Interviewer: The target is UPF0250 protein MB2181_01435 from Nitrosomonadales, possibly one domain of it: MAIDPSETLIEFPCEFPIKVIGIVSEQYTDNIVRIIQKHAPNFSTDFLDMKESNQGTYISLTCNIYVTSKVQLDNLYKDLSSYPETKFVL

The starting nanobody, numbered sequentially like the target: EVQLQASGGGFVQPGGSLRLSCAASGSISAIRLIGWFRQAPGKEREFVSAIQSFGVGISYYADSVKGRFTISRDNSKNTVYLQMNSLRAEDTATYYCAPVDESIFDGGYPYWGQGTQVTVSS

A model of the two together, with the target as the first chain:
């Protein structure tokens, strides 16, 4: 994996905010939490804020996640983005 | 603070190619997800493609452009590109680039700019 020089500005460990935008469903938040916990086991809904879109079609989850390495963070983004109900991960 | 400017539009025949550029006024890594949108006259603006400015650069595509369009970035030039191949008449639109976050869905993003015109016609 080539390291992008601009990414060296992230200093680990840190609290890193990730925003997950997806389709509103009853299982969506629980499934996103489970994916995050696979990579960061201490994560809970205490570190999560949610906001629905004006039309109620999308939900935005802002997840403040303690990360200790670039590899952990990259793998977390890949798993969140691969989840079928995820539209975007920021 | 970081502003995005789309360019590279033009006239092209069906089946042709164009490459659009989205140039940032600063580091594109300050904008986590940068995307392309398009709007034809009388239609709503629609999502085309997006790329993360960091990491492995996860990319997103609308179903209508998958396999024909490729998004990429060059962080050293603070620019995101949209390579459009196998162009069709229905790709005719003004193309815009913008940060992608929830404000796009809430109608709260006002900084679309003038965009760049792509016209596909024989």

Designer: All structures and effects here come from comparing computed predictions, not from measurements.

Interviewer: What happens with I104Q and D106N in the nanobody's CDR3?

Designer: The pair is predicted to improve binding and becomes the baseline. Asn106 keeps the aspartate's hydrogen bond to the backbone of target Asn54, adds another through its own backbone, and packs against target Ser53. Position 104 makes no lasting contact either way. The pose also shifts: binder Val56 reaches target Asp74 and binder Glu102 bonds to target Ser60, while binder Gln52 and Tyr60 each lose a hydrogen bond. A neutral amide may suit this target loop, but neither replacement is tested alone.

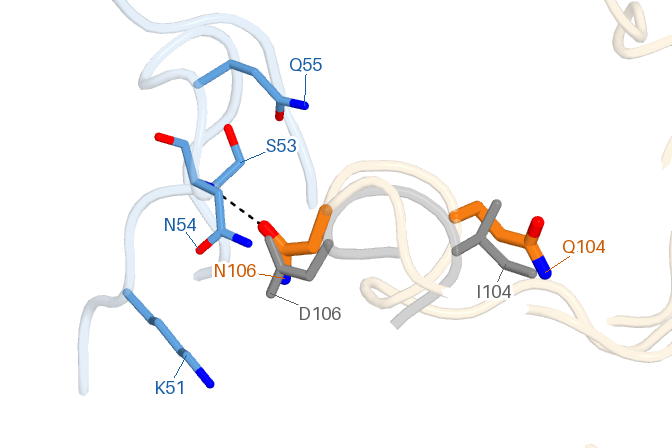
D106N and I104Q near target Ser53 and Asn54, with old side chains gray, new ones orange and target residues blue. The close-ups each come from a single predicted structure, whose polar contacts are dashed; the description keeps to bonds found in a majority of the models.

Interviewer: What about Q52L and G57I in CDR2, with S103A in CDR3?

Designer: Predicted binding is essentially unchanged, so the baseline stays. Leu52 rests against target Tyr77, which the glutamine only grazes, and binder Asn75 meets target Ser6. Positions 57 and 103 have no stable contact before or after. The added packing brings no net benefit.

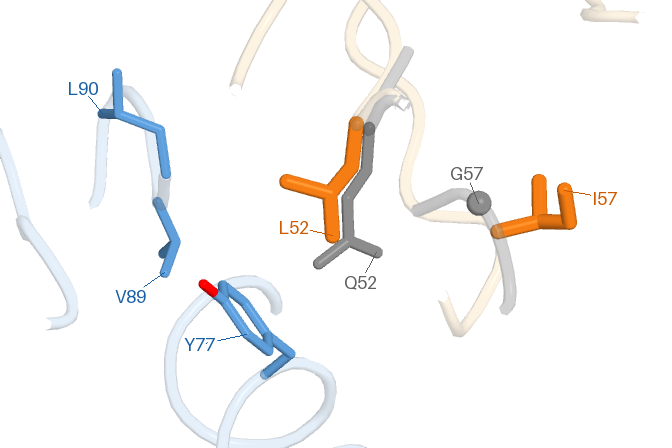
Q52L and G57I, with target Tyr77, Val89 and Leu90.

Interviewer: And Q52L paired with L33V in CDR1?

Designer: That is predicted to impair binding. Leu52 again reaches target Tyr77. Binder Leu33 touches target Phe88 and Leu90, whereas the shorter valine keeps only Leu90, and binder Arg32 stops packing against Leu90. Coverage of this hydrophobic patch thins, though the cost can't be assigned to either replacement.

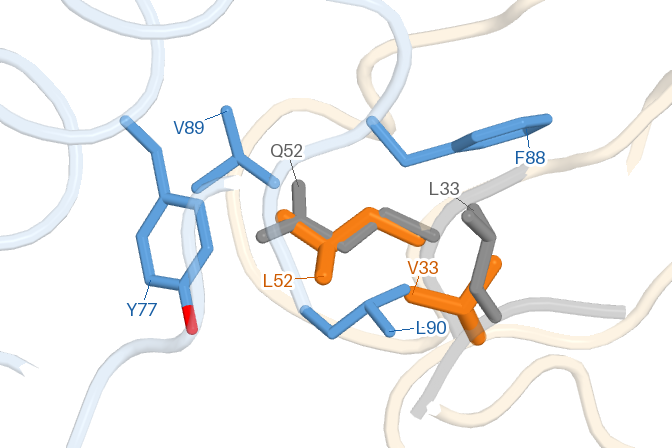
L33V and Q52L, with target Tyr77, Phe88 and Leu90.

Interviewer: Suppose Q52L comes with D101T in CDR3.

Designer: Again the prediction is impaired binding. Leu52 meets target Tyr77, while Thr101 gives up the aspartate's faint contacts with target Ile21 and Leu90. Next door, binder Val100 comes off target Phe88. That loss may outweigh the gains, which include a restored hydrogen bond from binder Tyr60 to target Ser81.

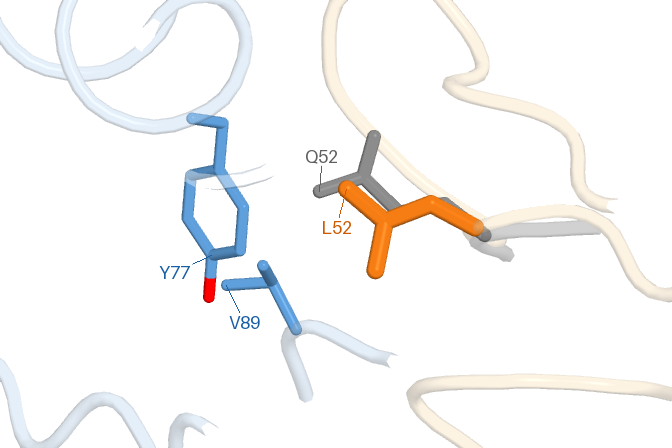
Q52L beside target Tyr77 and Val89.

Interviewer: How does a step with F54Y, F105W and N106H fare?

Designer: It is predicted to impair binding severely. In CDR2, Phe54 lies against target Phe16 and Tyr77, but tyrosine keeps only Tyr77. Trp105 retains the phenylalanine's partners, target Ile21, Tyr58 and Phe88. His106 still touches target Ser53 but loses the hydrogen bonds to Asn54. Both aromatic packing and polar anchoring suffer, and either could matter.

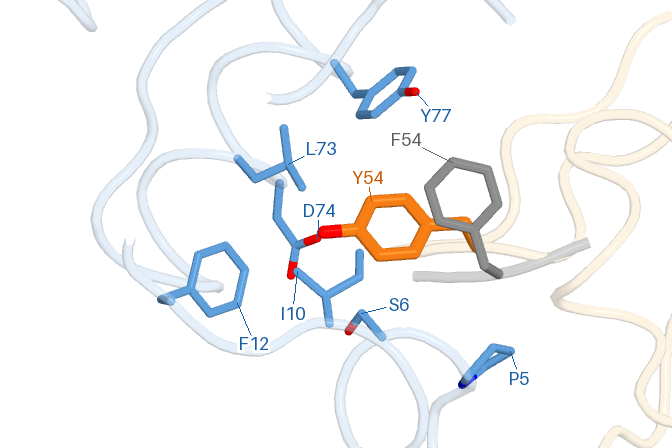
F54Y, with target Ile10, Phe12, Leu73 and Tyr77.

Interviewer: What do F54D and I58L do in CDR2?

Designer: Modelled binding is badly impaired, and no reliable pose emerges. In the baseline, binder Ile58 lies along the target helix at Tyr77, Lys78 and Ser81. Leucine branches differently, and aspartate at 54 would put a charge where a ring meets two target aromatics. Both are plausible problems, but I can't read new contacts.

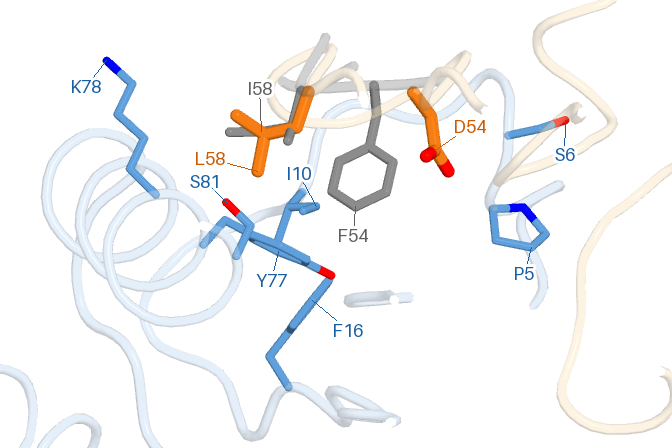
I58L and F54D, with target Phe16, Tyr77, Lys78 and Ser81.

Interviewer: Take S29G, F54L and N106F, one in each CDR.

Designer: Together they are predicted to impair binding greatly. Gly29 brushes target Thr8, where the serine has no regular partner. Leu54 leaves target Phe16 and Tyr77, only skimming Ser6 and Thr8. Phe106 spreads over target Lys51, Glu52, Ser53 and Ser60 but forfeits the bonds to Asn54. A ring on that polar surface seems not to compensate for the losses.

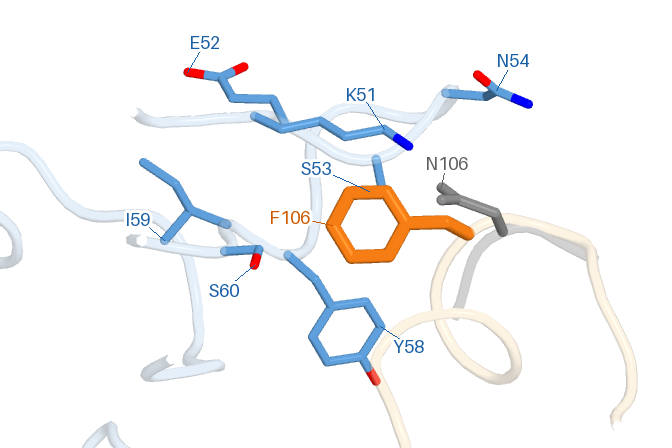
N106F, with target Lys51, Glu52, Ser53, Asn54 and Ser60.

Interviewer: What if both phenylalanines become tyrosine, F54Y and F105Y?

Designer: The prediction is a large impairment of binding. Tyr54 again holds target Tyr77 and loses Phe16. Tyr105 keeps target Ile21, Tyr58 and Phe88, but binder Glu102 stops packing against target Lys19. Hydroxyl groups are costly to bury without partners, which may be the trouble at either site.

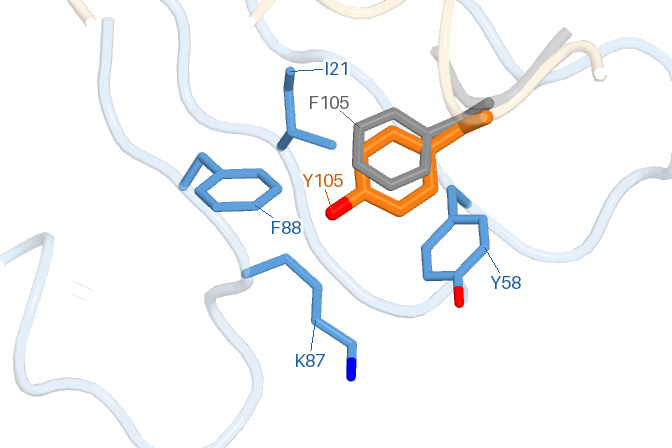
F105Y among target Ile21, Tyr58, Lys87 and Phe88.

Interviewer: And V56H in CDR2 with D101I?

Designer: These are predicted to impair binding. Val56 touches target Asp74 and Lys78, while histidine keeps only Asp74. Ile101 grazes target Leu90 and no longer Ile21. The pose shifts too, perhaps because a compact side chain fits better against the helix.

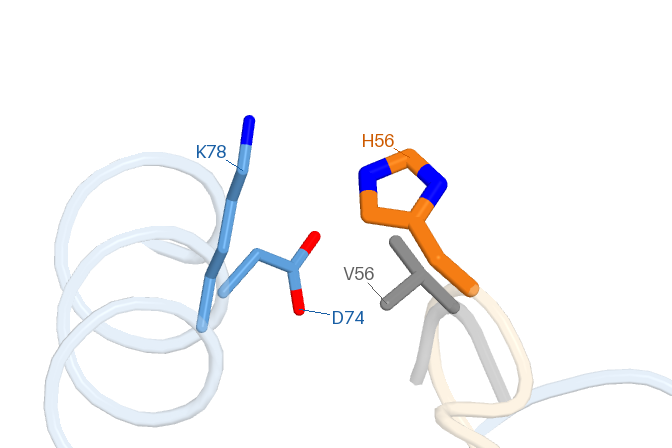
V56H beside target Asp74 and Lys78.

Interviewer: How about R32Y in CDR1, with I58L and F105W?

Designer: Binding is predicted to be heavily impaired, with no trustworthy pose. Binder Arg32 normally packs against target Phe16 and Leu90 and hydrogen-bonds to the backbones of Pro17 and Leu90. Tyrosine is unlikely to reproduce that network, but the other replacements also alter contact residues, so the cause stays open.

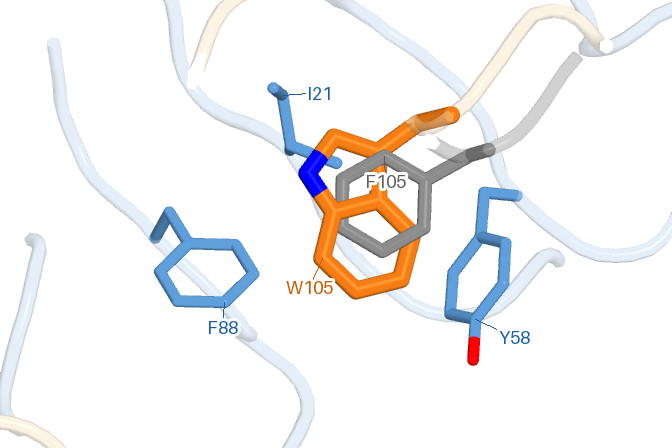
F105W, with target Ile21, Tyr58 and Phe88.

Interviewer: What comes of V56Y and D101G?

Designer: A steep impairment of predicted binding, and the placement is too uncertain to interpret. Tyrosine may be too bulky for the valine's spot against target Asp74 and Lys78. Glycine removes only faint contacts at 101, but could loosen CDR3.

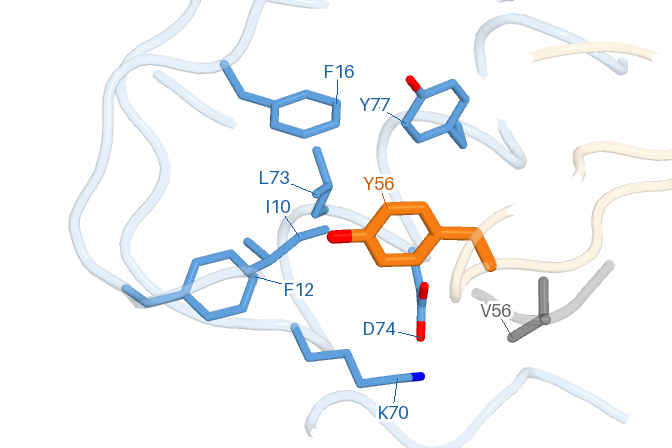
V56Y, with target Phe16, Leu73, Asp74 and Tyr77.

Interviewer: And shrinking two CDR3 residues, V100G and F105V?

Designer: This is predicted to impair binding drastically, and the complex has no dependable arrangement. In the baseline both residues press on target Phe88, with binder Phe105 also covering Ile21 and Tyr58. Smaller side chains would probably leave that hydrophobic surface poorly covered.

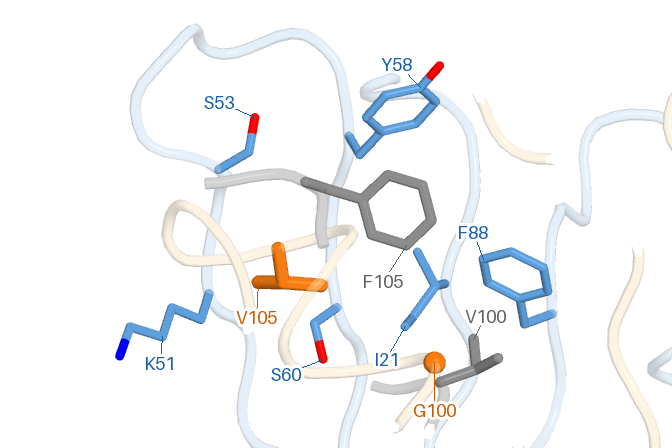
F105V and V100G, with target Ile21, Tyr58 and Phe88.

Interviewer: What does the combination of R32L, G55V and D101S give?

Designer: Strongly impaired binding, by prediction. Leu32 keeps target Leu90 but loses Phe16 and both backbone hydrogen bonds. Val55 reaches target Asp74, Tyr77 and Lys78, where glycine only brushes Asp74, yet binder Val56 loses its helix contacts. Ser101 just grazes target Leu90. The new packing seems a poor exchange for the arginine's bonds and Val56's position.

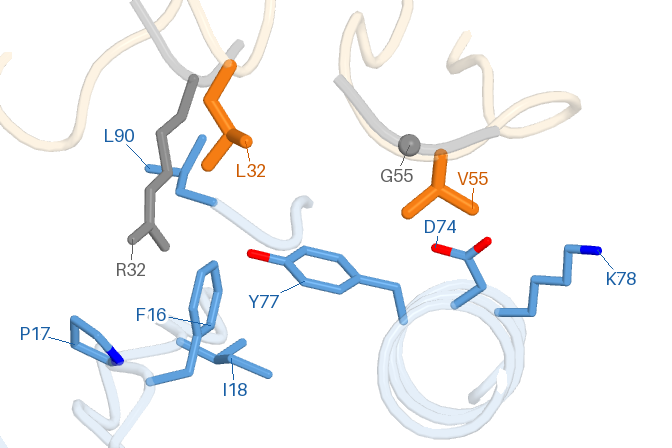
R32L and G55V, with target Phe16, Pro17, Asp74, Tyr77 and Leu90.

Interviewer: What about L33V together with S103A?

Designer: This step is predicted to improve binding, and both replacements enter the baseline. Val33 again gives up target Phe88 and keeps Leu90, but now binder Val100 also settles against Leu90, and binder Arg32 holds on. Ala103, like the serine, makes no lasting contact. L33V fares differently here than with Q52L, so its effect may depend on how its neighbours repack.

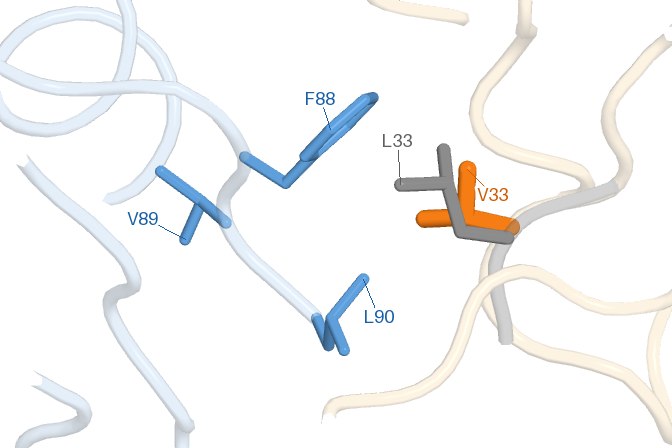
L33V beside target Phe88, Val89 and Leu90.

Interviewer: And D101T, G108E and P110G, all in CDR3?

Designer: The predictions show improved binding, so all three are carried forward. Thr101 only skims target Leu90, as the aspartate does, and positions 108 and 110 make no stable contact before or after. The gains lie elsewhere: binder Gln52 packs against target Tyr77, binder Glu102 against target Ser60, and binder Phe105 against target Lys87. The loop may sit better, though the replacements' own contacts don't explain it.

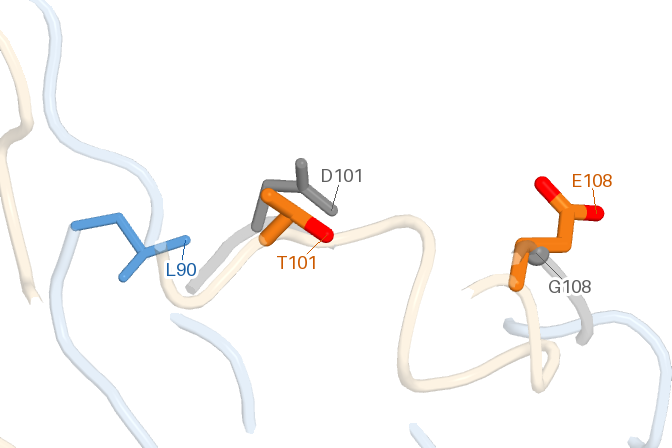
D101T and G108E, with target Leu90.

Interviewer: How do A50Y and G55N in CDR2 turn out?

Designer: They are predicted to impair binding sharply. Tyr50 packs against target Phe88, which the alanine hardly reaches, and bonds to the backbone of target Val89. But the binder's framework Tyr60 loses those very interactions, suggesting that one tyrosine displaces the other. Asn55 grazes target Lys70 instead of Asp74, and binder Val56 loses target Lys78.

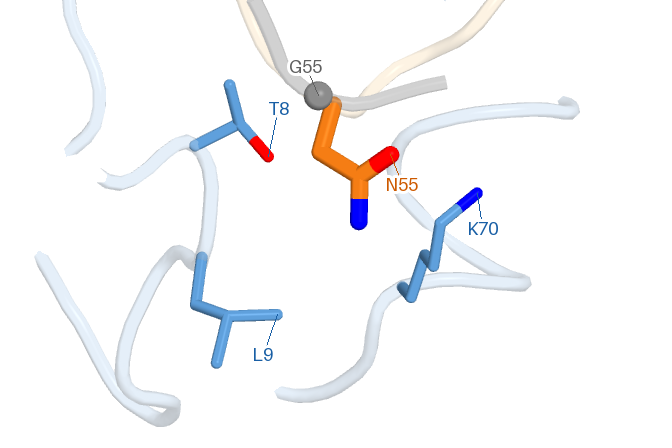
G55N near target Thr8, Leu9 and Lys70, with the old binder laid onto the new pose.

Interviewer: What follows from E102R and N106L in CDR3?

Designer: Predicted binding is greatly impaired. Glu102 forms a salt bridge with target Lys19 and a hydrogen bond with Ser60. Arginine loses both and brings a positive charge close to target Lys51, where repulsion is likely. Leu106 touches target Ser53 and Tyr58 but drops the hydrogen bond to Asn54.

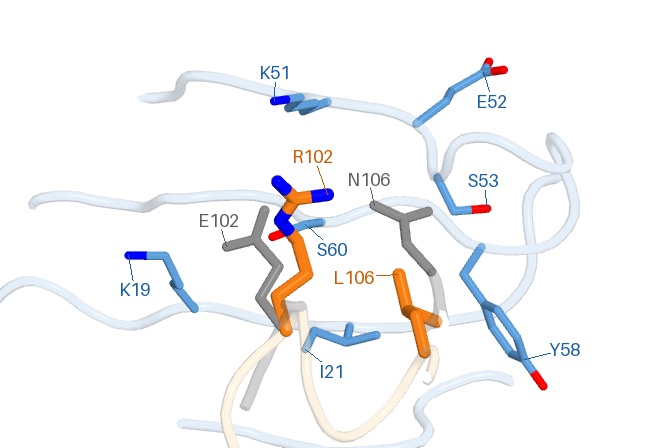
E102R and N106L, with target Lys19, Lys51, Ser53, Tyr58 and Ser60.

Interviewer: And leucine at two sites, E102L and F105L?

Designer: That is expected to impair binding substantially. Leu102 touches target Ile21 and Ser60 but cannot form the salt bridge. Leu105 keeps target Ile21 and Phe88 while losing Tyr58 and Lys87, and binder Asn106 lets go of target Asn54. Hydrophobicity alone seems a poor substitute for a matched charge and a broad ring.

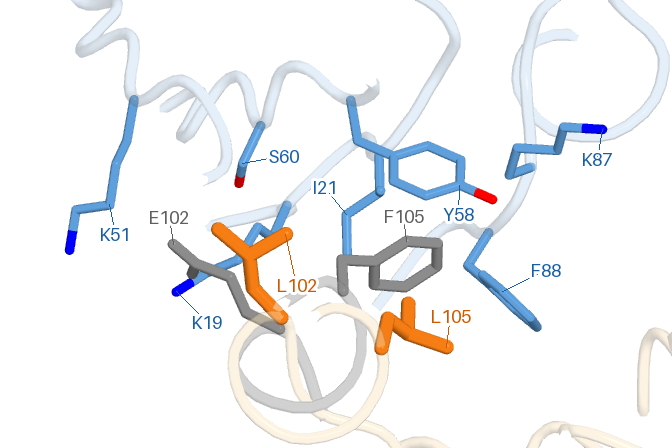
E102L and F105L, with target Lys19, Ile21, Tyr58 and Phe88.

Interviewer: Which design comes out best overall?

Designer: The one carrying L33V, D101T, S103A, I104Q, D106N, G108E and P110G: EVQLQASGGGFVQPGGSLRLSCAASGSISAIRVIGWFRQAPGKEREFVSAIQSFGVGISYYADSVKGRFTISRDNSKNTVYLQMNSLRAEDTATYYCAPVTEAQFNGEYGYWGQGTQVTVSS

It is predicted to improve binding greatly over the start, and its interface is modelled with confidence.

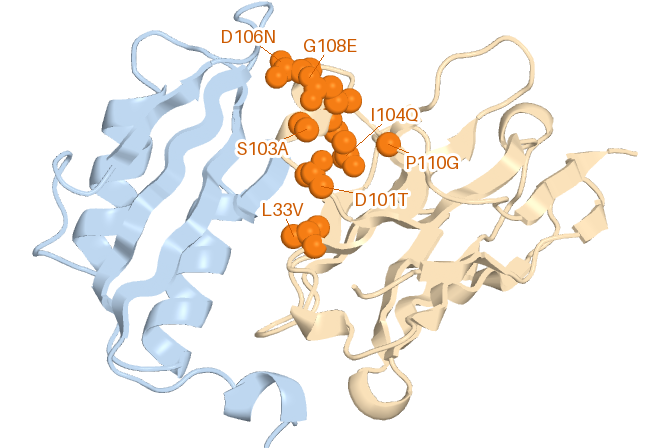
The final complex, with the target pale blue, the binder pale orange and the changed side chains as orange spheres.

Interviewer: So what does this target want from a binder?

Designer: The predictions favor hydrophobic cover over the target's strands around Ile21, Phe88 and Leu90, supplied by binder Val33, Phe47, Tyr60, Val100 and Phe105. They favor phenylalanine at binder 54 against target Phe16 and Tyr77, and compact aliphatic residues, binder Val56 and Ile58, along the helix.

Polar anchors complete the fit: binder Arg32 for the target backbone at Pro17 and Leu90, binder Tyr60 for the backbone of Val89, an acid at binder 102 for target Lys19 and Ser60, and asparagine at binder 106 for target Asn54.

The predictions disfavor replacing either phenylalanine at 54 or 105, crowding binder positions 50, 55 and 56, putting a positive charge at 102, or trading polar anchors for hydrophobic packing. Since the replacements come in groups, these preferences are inferences, and the favored combinations make modest changes around the main contacts while preserving them.